The target is a PhnB-like domain-containing protein.

Target sequence: MTSLGVYLNFPGTCEEALNFYKTAFAGADVTMQRFGETPVEVTDETRNLVMHAEFKAGDVHFMASDCPPGMEFKLGTNVTLSLQVGDADEQTRLFDTLSQAGNVGMPLQETFWGARFGMLTDRFGVNWMLNHELKK

Starting nanobody, numbered sequentially along the chain: QVQLVESGGGLVQAGGSLRLSCVVSGSLFSTAVLGWYRQAPGKQRELVAAITPGGSTHYVDSVKGRFTISKDNAKKTVYLQMNSLKPEDTADYFCNLMVFSGPGKSVWGQGTQVTVSS

Predicted complex (target, then binder):
């Protein structure tokens, strides 16, 4: 069986980002393994970076890590994580939380496919869209 | 920088017609979903009509058959032809531009008032 997963990369900010996502997604269970806990040779700069993490809050599930210093890191616009949210008030809370110190590209608004929808880039450069289907 | 300027609102008797225009300055006109929204006093802003870059149109049920959205790419203008107007069509009408690629983008005009008297 083949499956798809989400793996997020951060430029030394992975732990900070995961702590931020814990404030957005209730009941998050997060595990982290740091470079200093592995056989990989480390420096004082890399010892506490996140080598691998798993984030799970209900059906929201992704993995994450830090890029080592000196590795090129670039933010892109070609991938967006899509959240389907079953409640309009929860959608608003999530949107407002995720957009703190970030950039709102499209505020939550009704669109032609019968949904309340918005798009944002969070303060760590992760692109999100939030969709809530409206009753007809 | 993208800006939207609406015009064509006014006072009209029930059964009458108005044509709203929205001129879009900037480069995103041809790639955006363009829409008309309205907000009556004490009510939430609601979608009225939308037109996609490819020309597909969408309408809220209450205006189907009476309102027509169209656009002129050369003039960067989106129109709302409103026929058989009813008092319940009274609202501020807003033009909107949406782009769904990249980080997303949504831009609103300042609105134009339509008042339909009985």
């Amino acid at each position: 069986m083949t499956s798809l997963g989400v793996y997020l990369n951060f430029p030394g900010t992975c732990e900070e980002a995961l702590n931020f996502y814990k404030t957005a997604f209730a009941g998050a269970d997060v595990t982290m393994q740091r470079f200093g806990e592995t056989p990989v040779e480390v420096t004082d700069e890399t010892r506490n970076l996140v080598m691998h993490a798993e984030f799970k809050a209900g059906d929201v599930h992704f993995m994450a890590s830090d890029c080592p210093p000196g590795m090129e890191f670039k933010l892109g616009t070609n991938v967006t994580l899509s959240l389907q949210v079953g409640d309009a008030d929860e959608q608003t809370r999530l949107f407002d939380t995720l957009s703190q110190a970030g950039n709102v590209g499209m505020p939550l608004q009704e669109t032609f496919w019968g949904a309340r929808f918005g798009m944002l880039t969070d303060r760590f450069g992760v692109n999100w869209m939030l969709n809530h289907e409206l009753k007809k | 920088q993208v800006q939207l300027v609406e015009s064509g609102g006014g006072l009209v008797q029930a059964g009458g017609s108005l044509r709203l225009s929205c001129v879009v300055s900037g480069s995103l006109f041809s790639t955006a979903v363009l829409g008309w929204y309205r907000q009556a006093p004490g009510k939430q802003r609601e979608l009225v009509a939308a037109i996609t870059p490819g020309g597909s149109t969408h309408y809220v049920d209450s205006v189907k058959g009476r309102f027509t959205i169209s656009k002129d790419n050369a003039k960067k203008t989106v129109y709302l032809q409103m026929n058989s107007l009813k008092p319940e069509d009274t609202a501020d009408y807003f033009c909107n531009l949406m782009v769904f690629s990249g980080p997303g983008k949504s831009v609103w005009g300042q609105g134009t008032q339509v008042t339909v008297s009985s």

All structures and binding effects here are model predictions, and experiments could show something different.

## Step 1

Phe100→Tyr/Gly104→His changes two residues in the binder's CDR3. Phe100 packs against target Met106, Trp113 and Phe117, while Gly104 only grazes target Gly105, Met106 and Met119. Swapped into the parent, here the starting design, the pair greatly impairs predicted binding. The variant has no reliable pose. Burying a hydroxyl among hydrophobic residues could be costly, as could adding a ring where glycine has no side chain.

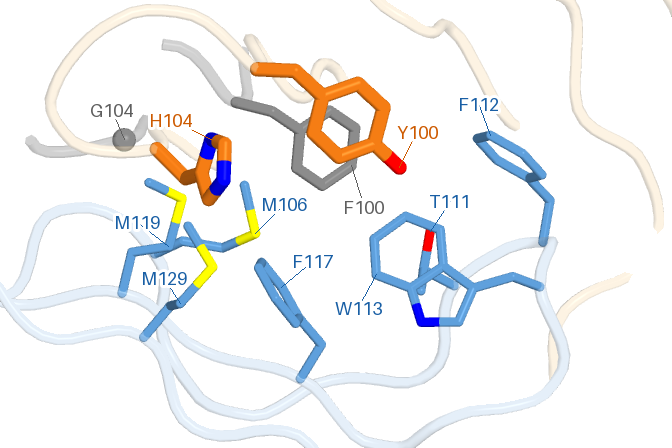
Phe100→Tyr/Gly104→His overlaid on the parent's pose near target Met106, Trp113 and Phe117, with old side chains gray, new ones orange and target residues blue. The close-ups each come from a single predicted structure, whose polar contacts are dashed; only those that persist from model to model count as bonds in the text.

## Step 2

Gly104→Pro/Lys105→Tyr replaces the same glycine and its CDR3 neighbor, which brushes target Gly105 and Met106. The computed verdict is much weaker binding. No dependable placement emerges. Proline restricts the backbone far more than glycine and may distort the loop, though the tyrosine could also contribute.

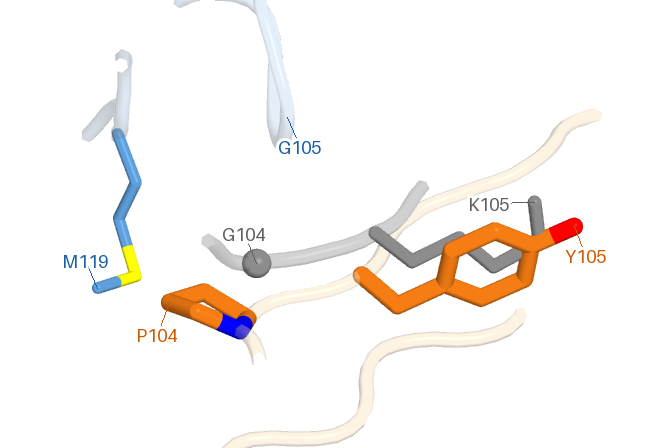
Gly104→Pro/Lys105→Tyr beside target Gly105 and Met119.

## Step 3

Lys105→Trp/Ser106→Ile pairs that lightly engaged lysine with a well-connected CDR3 residue. Binder Ser106 makes a backbone-to-backbone hydrogen bond with target Gly105, packs on target Met106 and hydrogen-bonds to target Gln109. Following these replacements, the target is expected to be bound far worse than by the parent. The pose is uncertain, but isoleucine lacks serine's hydroxyl, and both larger side chains may crowd the target strand.

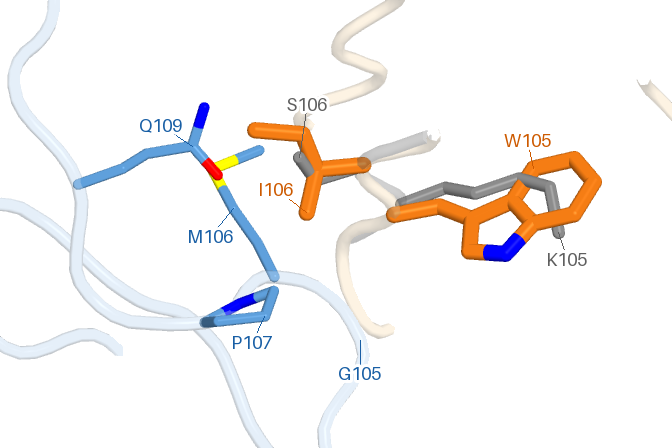
Lys105→Trp/Ser106→Ile overlaid on the parent's pose near target Gly105, Met106 and Gln109.

## Step 4

Gly104→Arg/Ser106→Val alters the binder's glycine near target Met119 and its serine bonded to target Gln109. The variant is predicted to be strongly affinity-lowering. It cannot be placed with confidence. Even the fairly small valine gives up the hydroxyl, and arginine brings charge and bulk toward two target methionines.

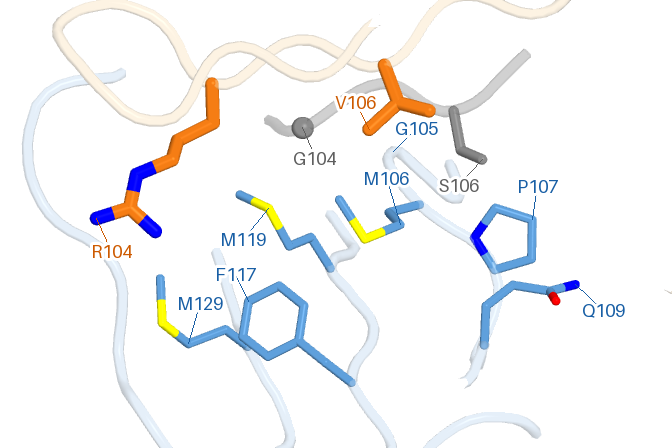
Gly104→Arg/Ser106→Val near target Met106, Gln109 and Met119.

## Step 5

Asn96→Gln/Gly104→Leu lengthens a CDR3 amide that hydrogen-bonds to target Gln109 and puts a hydrophobic residue at the glycine near target Met106. With these replacements, the model suggests the binder may well hold the target far less avidly. No trustworthy pose results. Leucine should suit methionine neighbors chemically, so space or loop shape may be the obstacle, unless the longer amide is responsible.

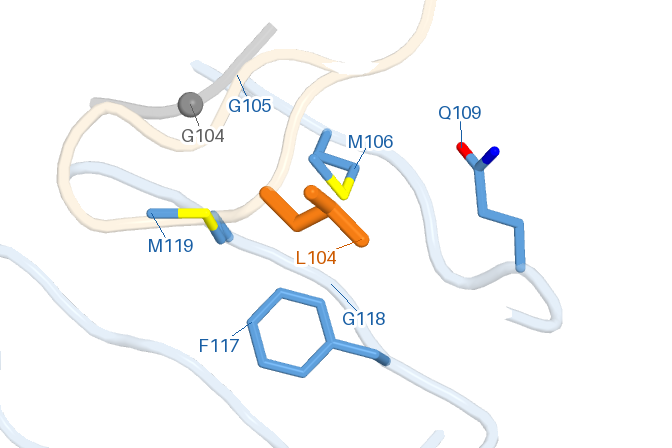
Gly104→Leu overlaid on the parent's pose near target Gly105, Met106 and Met119.

## Step 6

Gly104→Asn/Lys105→His puts polar residues at two binder positions that skim target Gly105 and Met106. Introduced into the parent, they sharply reduce modelled binding. The binder's placement is again unresolved. Asparagine can adopt some of glycine's unusual backbone angles, so the trouble may extend to side-chain bulk or to the histidine.

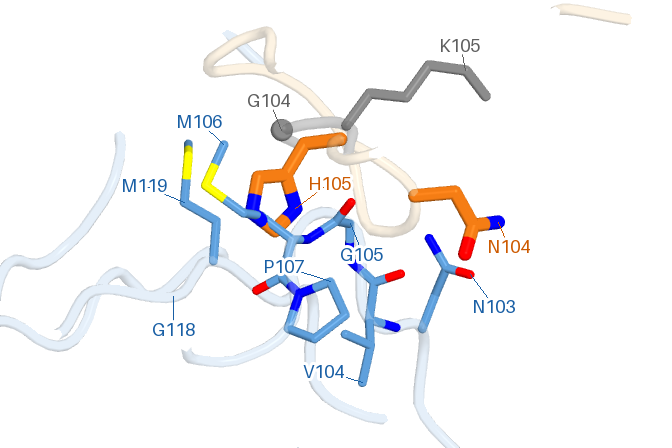
Gly104→Asn/Lys105→His overlaid on the parent's pose near target Gly105, Met106 and Met119.

## Step 7

Ala50→Tyr/Gly104→Gln combines the CDR3 glycine with a CDR2 alanine that lies just within reach of target Phe112. Predicted binding is greatly worsened. There is no credible pose to inspect. Tyrosine could in principle stack on that phenylalanine, but binder Val33, Leu47 and His58 already surround it, and the loss of Gly104 might suffice to explain the result.

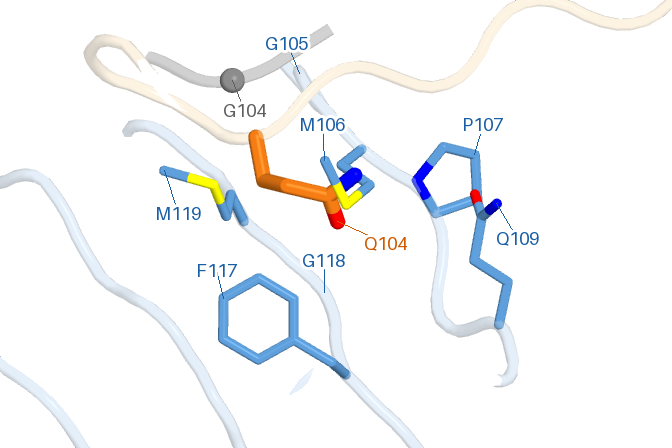
Gly104→Gln overlaid on the parent's pose near target Met106, Phe117 and Met119.

## Step 8

Gly102→Phe/Pro103→Val moves to the tip of CDR3. Gly102 lightly touches target Thr77, Thr80 and Met119, and Pro103 skims several target residues, including Thr77 and Thr121. The target is now expected to be bound worse than by the parent. The pose is unreliable. Hydrophobic side chains may be a poor match for this threonine-rich patch, or the turn may change shape.

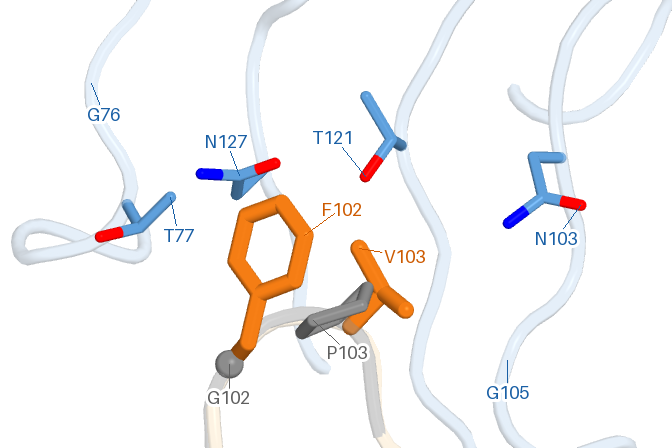
Gly102→Phe/Pro103→Val near target Thr77, Thr121 and Asn127.

## Step 9

Phe100→Tyr/Ser106→Pro changes two binder residues that pack on target Met106. The model classes the variant as severely affinity-lowering. It finds no convincing pose. Proline has neither a backbone NH nor a hydroxyl, so it probably disrupts the serine's bonds to target Gly105 and Gln109. The tyrosine's share remains unknown.

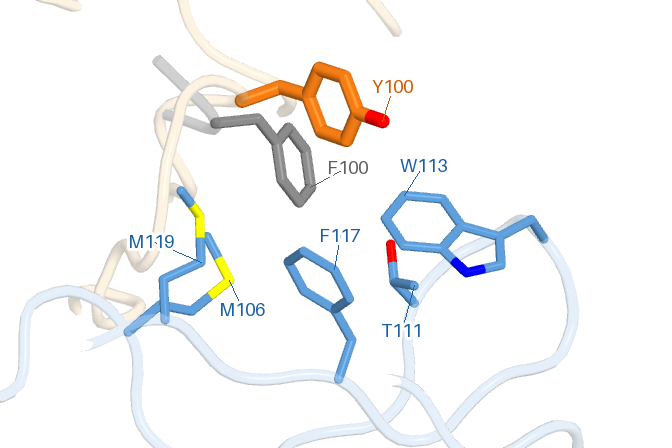
Phe100→Tyr overlaid on the parent's pose near target Met106, Trp113 and Phe117.

## Step 10

Val99→Ile/Gly102→Thr enlarges two CDR3 residues with only glancing contacts, the valine with target Met106 and Met119, the glycine with target Thr77, Thr80 and Met119. With this pair, the binder is predicted to hold the target more avidly, and the variant becomes the parent.

Binder Thr102 packs on target Thr77 and Asn127 and hydrogen-bonds to target Thr80, while Ile99 remains peripheral. Binder Phe100 gains packing on target Thr111, and binder Leu47 loses it on target Phe112. A small polar residue plausibly suits the polar patch, although the two replacements are not tested apart.

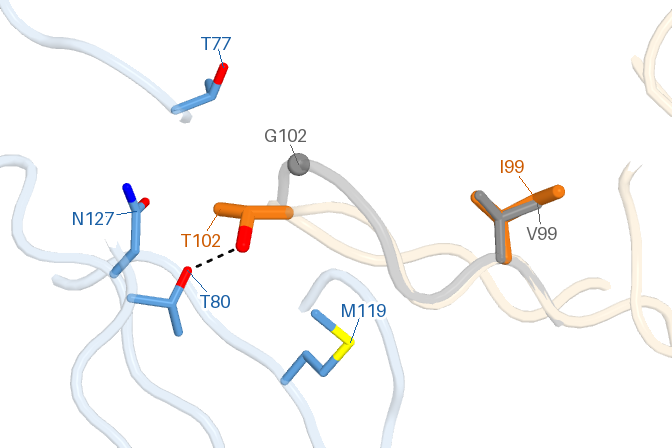
Val99→Ile/Gly102→Thr near target Thr77, Thr80, Met119 and Asn127.

## Step 11

Phe100→Ile/Pro103→Gly removes the binder's ring from target Met106, Thr111, Trp113 and Phe117, along with a proline that grazes target Met119 and Thr121. In the new parent, these replacements badly impair computed binding. No well-defined pose remains. Isoleucine may fill the aromatic site poorly, and glycine may loosen the loop.

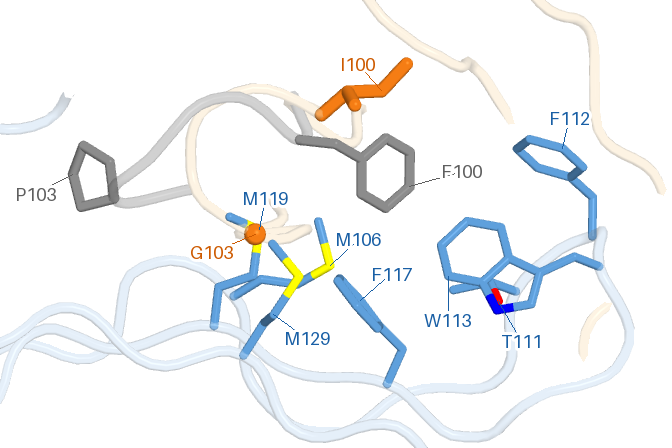
Phe100→Ile/Pro103→Gly overlaid on the parent's pose near target Met106, Trp113 and Phe117.

## Step 12

Phe100→Pro/Gly104→Ser replaces the same binder ring and the glycine beside target Gly105. The predicted verdict is far poorer binding. Its pose, too, is uncertain. Proline cannot reproduce the ring's packing, and even serine may be too much at binder position 104. Every variant lacking Gly104 fares much worse, though each carries a second replacement.

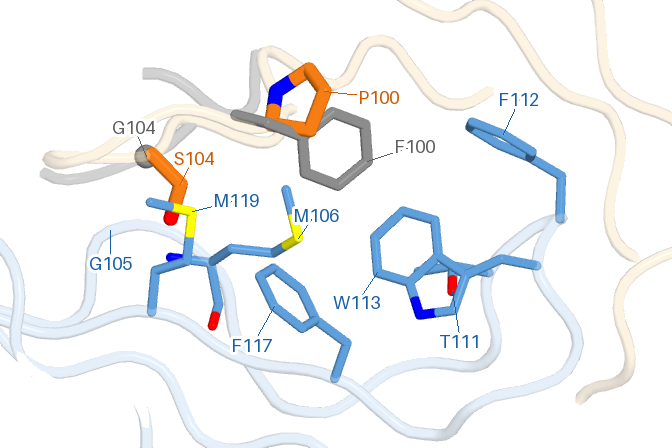
Phe100→Pro/Gly104→Ser overlaid on the parent's pose near target Gly105, Met106, Trp113 and Phe117.

## Step 13

Thr102→Gly/Pro103→Arg removes the binder threonine that bonds to target Thr80 and replaces the proline lying loosely by target Thr121. Following this change, the target is expected to be bound better than by the parent. The variant is carried forward, with Ile99 retained.

Binder Arg103 hydrogen-bonds to target Asn127 and the backbone of target Gly76, and packs on target Thr77 and Thr121. Binder Gly102 returns to light contact. Binder Leu47 regains packing on target Phe112, while binder Met98 loses it on target Gln109. Arginine's reach and hydrogen-bond donors probably serve the polar patch better, with glycine perhaps giving it room.

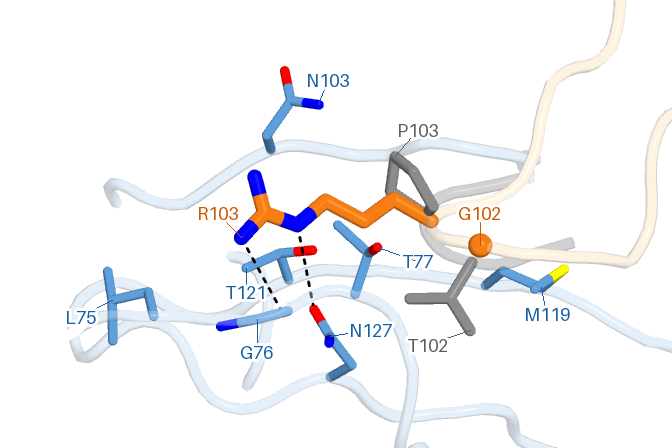
Thr102→Gly/Pro103→Arg near target Gly76, Thr77, Thr121 and Asn127.

## Step 14

Leu28→Glu/Val33→Thr makes CDR1 more polar. Leu28 has no persistent target contact, and Val33 packs on target Phe112. The variant is predicted to be affinity-enhancing and becomes the parent.

Binder Thr33, similar in shape to valine, keeps that packing, and binder Ala50 and Thr52 now also pack on target Phe112. Glu28 makes no lasting contact. The binder may close more snugly around the ring, but the contacts do not show why, or which replacement matters.

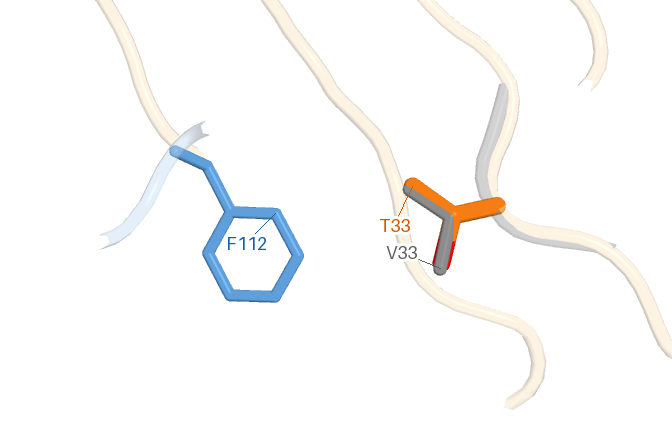
Val33→Thr beside target Phe112.

## Step 15

Gly102→Ile/Arg103→Gln revisits the CDR3 tip. Gly102 grazes target Thr77, Thr80 and Met119, while Arg103 in this parent bonds to the backbone of target Gly76 and packs on target Thr77. With these replacements, the binder is modelled as holding the target less avidly, so the parent stays.

Binder Ile102 packs on target Thr77, but Gln103 makes only faint contacts and the bond to target Gly76 disappears. The shorter, neutral side chain probably cannot stand in for arginine, and isoleucine offers no hydrogen bond in return.

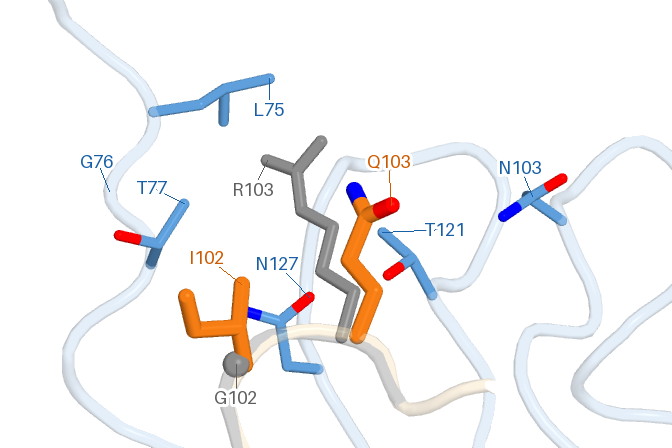
Gly102→Ile/Arg103→Gln near target Gly76, Thr77 and Asn127.

## The resulting design

The best design comes from step 14 and differs from the start by Leu28→Glu/Val33→Thr/Val99→Ile/Pro103→Arg. Its predicted binding is far better than the starting design's, with moderate confidence in the interface.

Final sequence: QVQLVESGGGLVQAGGSLRLSCVVSGSEFSTATLGWYRQAPGKQRELVAAITPGGSTHYVDSVKGRFTISKDNAKKTVYLQMNSLKPEDTADYFCNLMIFSGRGKSVWGQGTQVTVSS

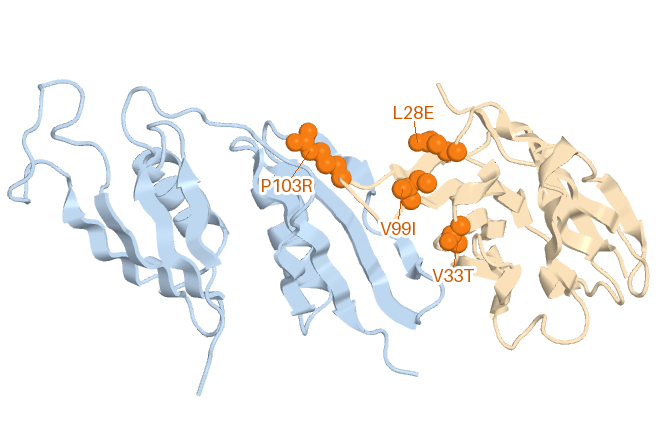
The whole final complex, with the target pale blue, the binder pale orange and side chains that differ from the start shown as orange spheres.

## What this target wants

The predictions favor phenylalanine at binder position 100, against target Met106, Thr111, Phe112, Trp113 and Phe117, with binder Met98 also covering target Met106. They favor a close fit around target Phe112, supplied by binder Thr33, Leu47, Ala50, Thr52 and His58.

Polar contacts complete the modelled interface. Binder Tyr37, Asn96 and Ser106 hydrogen-bond to target Gln109, Tyr37 and Leu47 bond to target Glu110, and Ser106 pairs with the backbone of target Gly105. The patch around target Gly76 and Thr77 appears to reward a hydrogen-bonding side chain at the CDR3 tip, best supplied here by Arg103 next to Gly102.

The predictions argue against replacing binder Phe100, Gly104 or Ser106, putting rings at binder position 105, or making the CDR3 tip more hydrophobic. All these cautions rest on paired replacements. Light contact need not mean spare room: binder Gly104 hardly meets the target, yet appears worth keeping.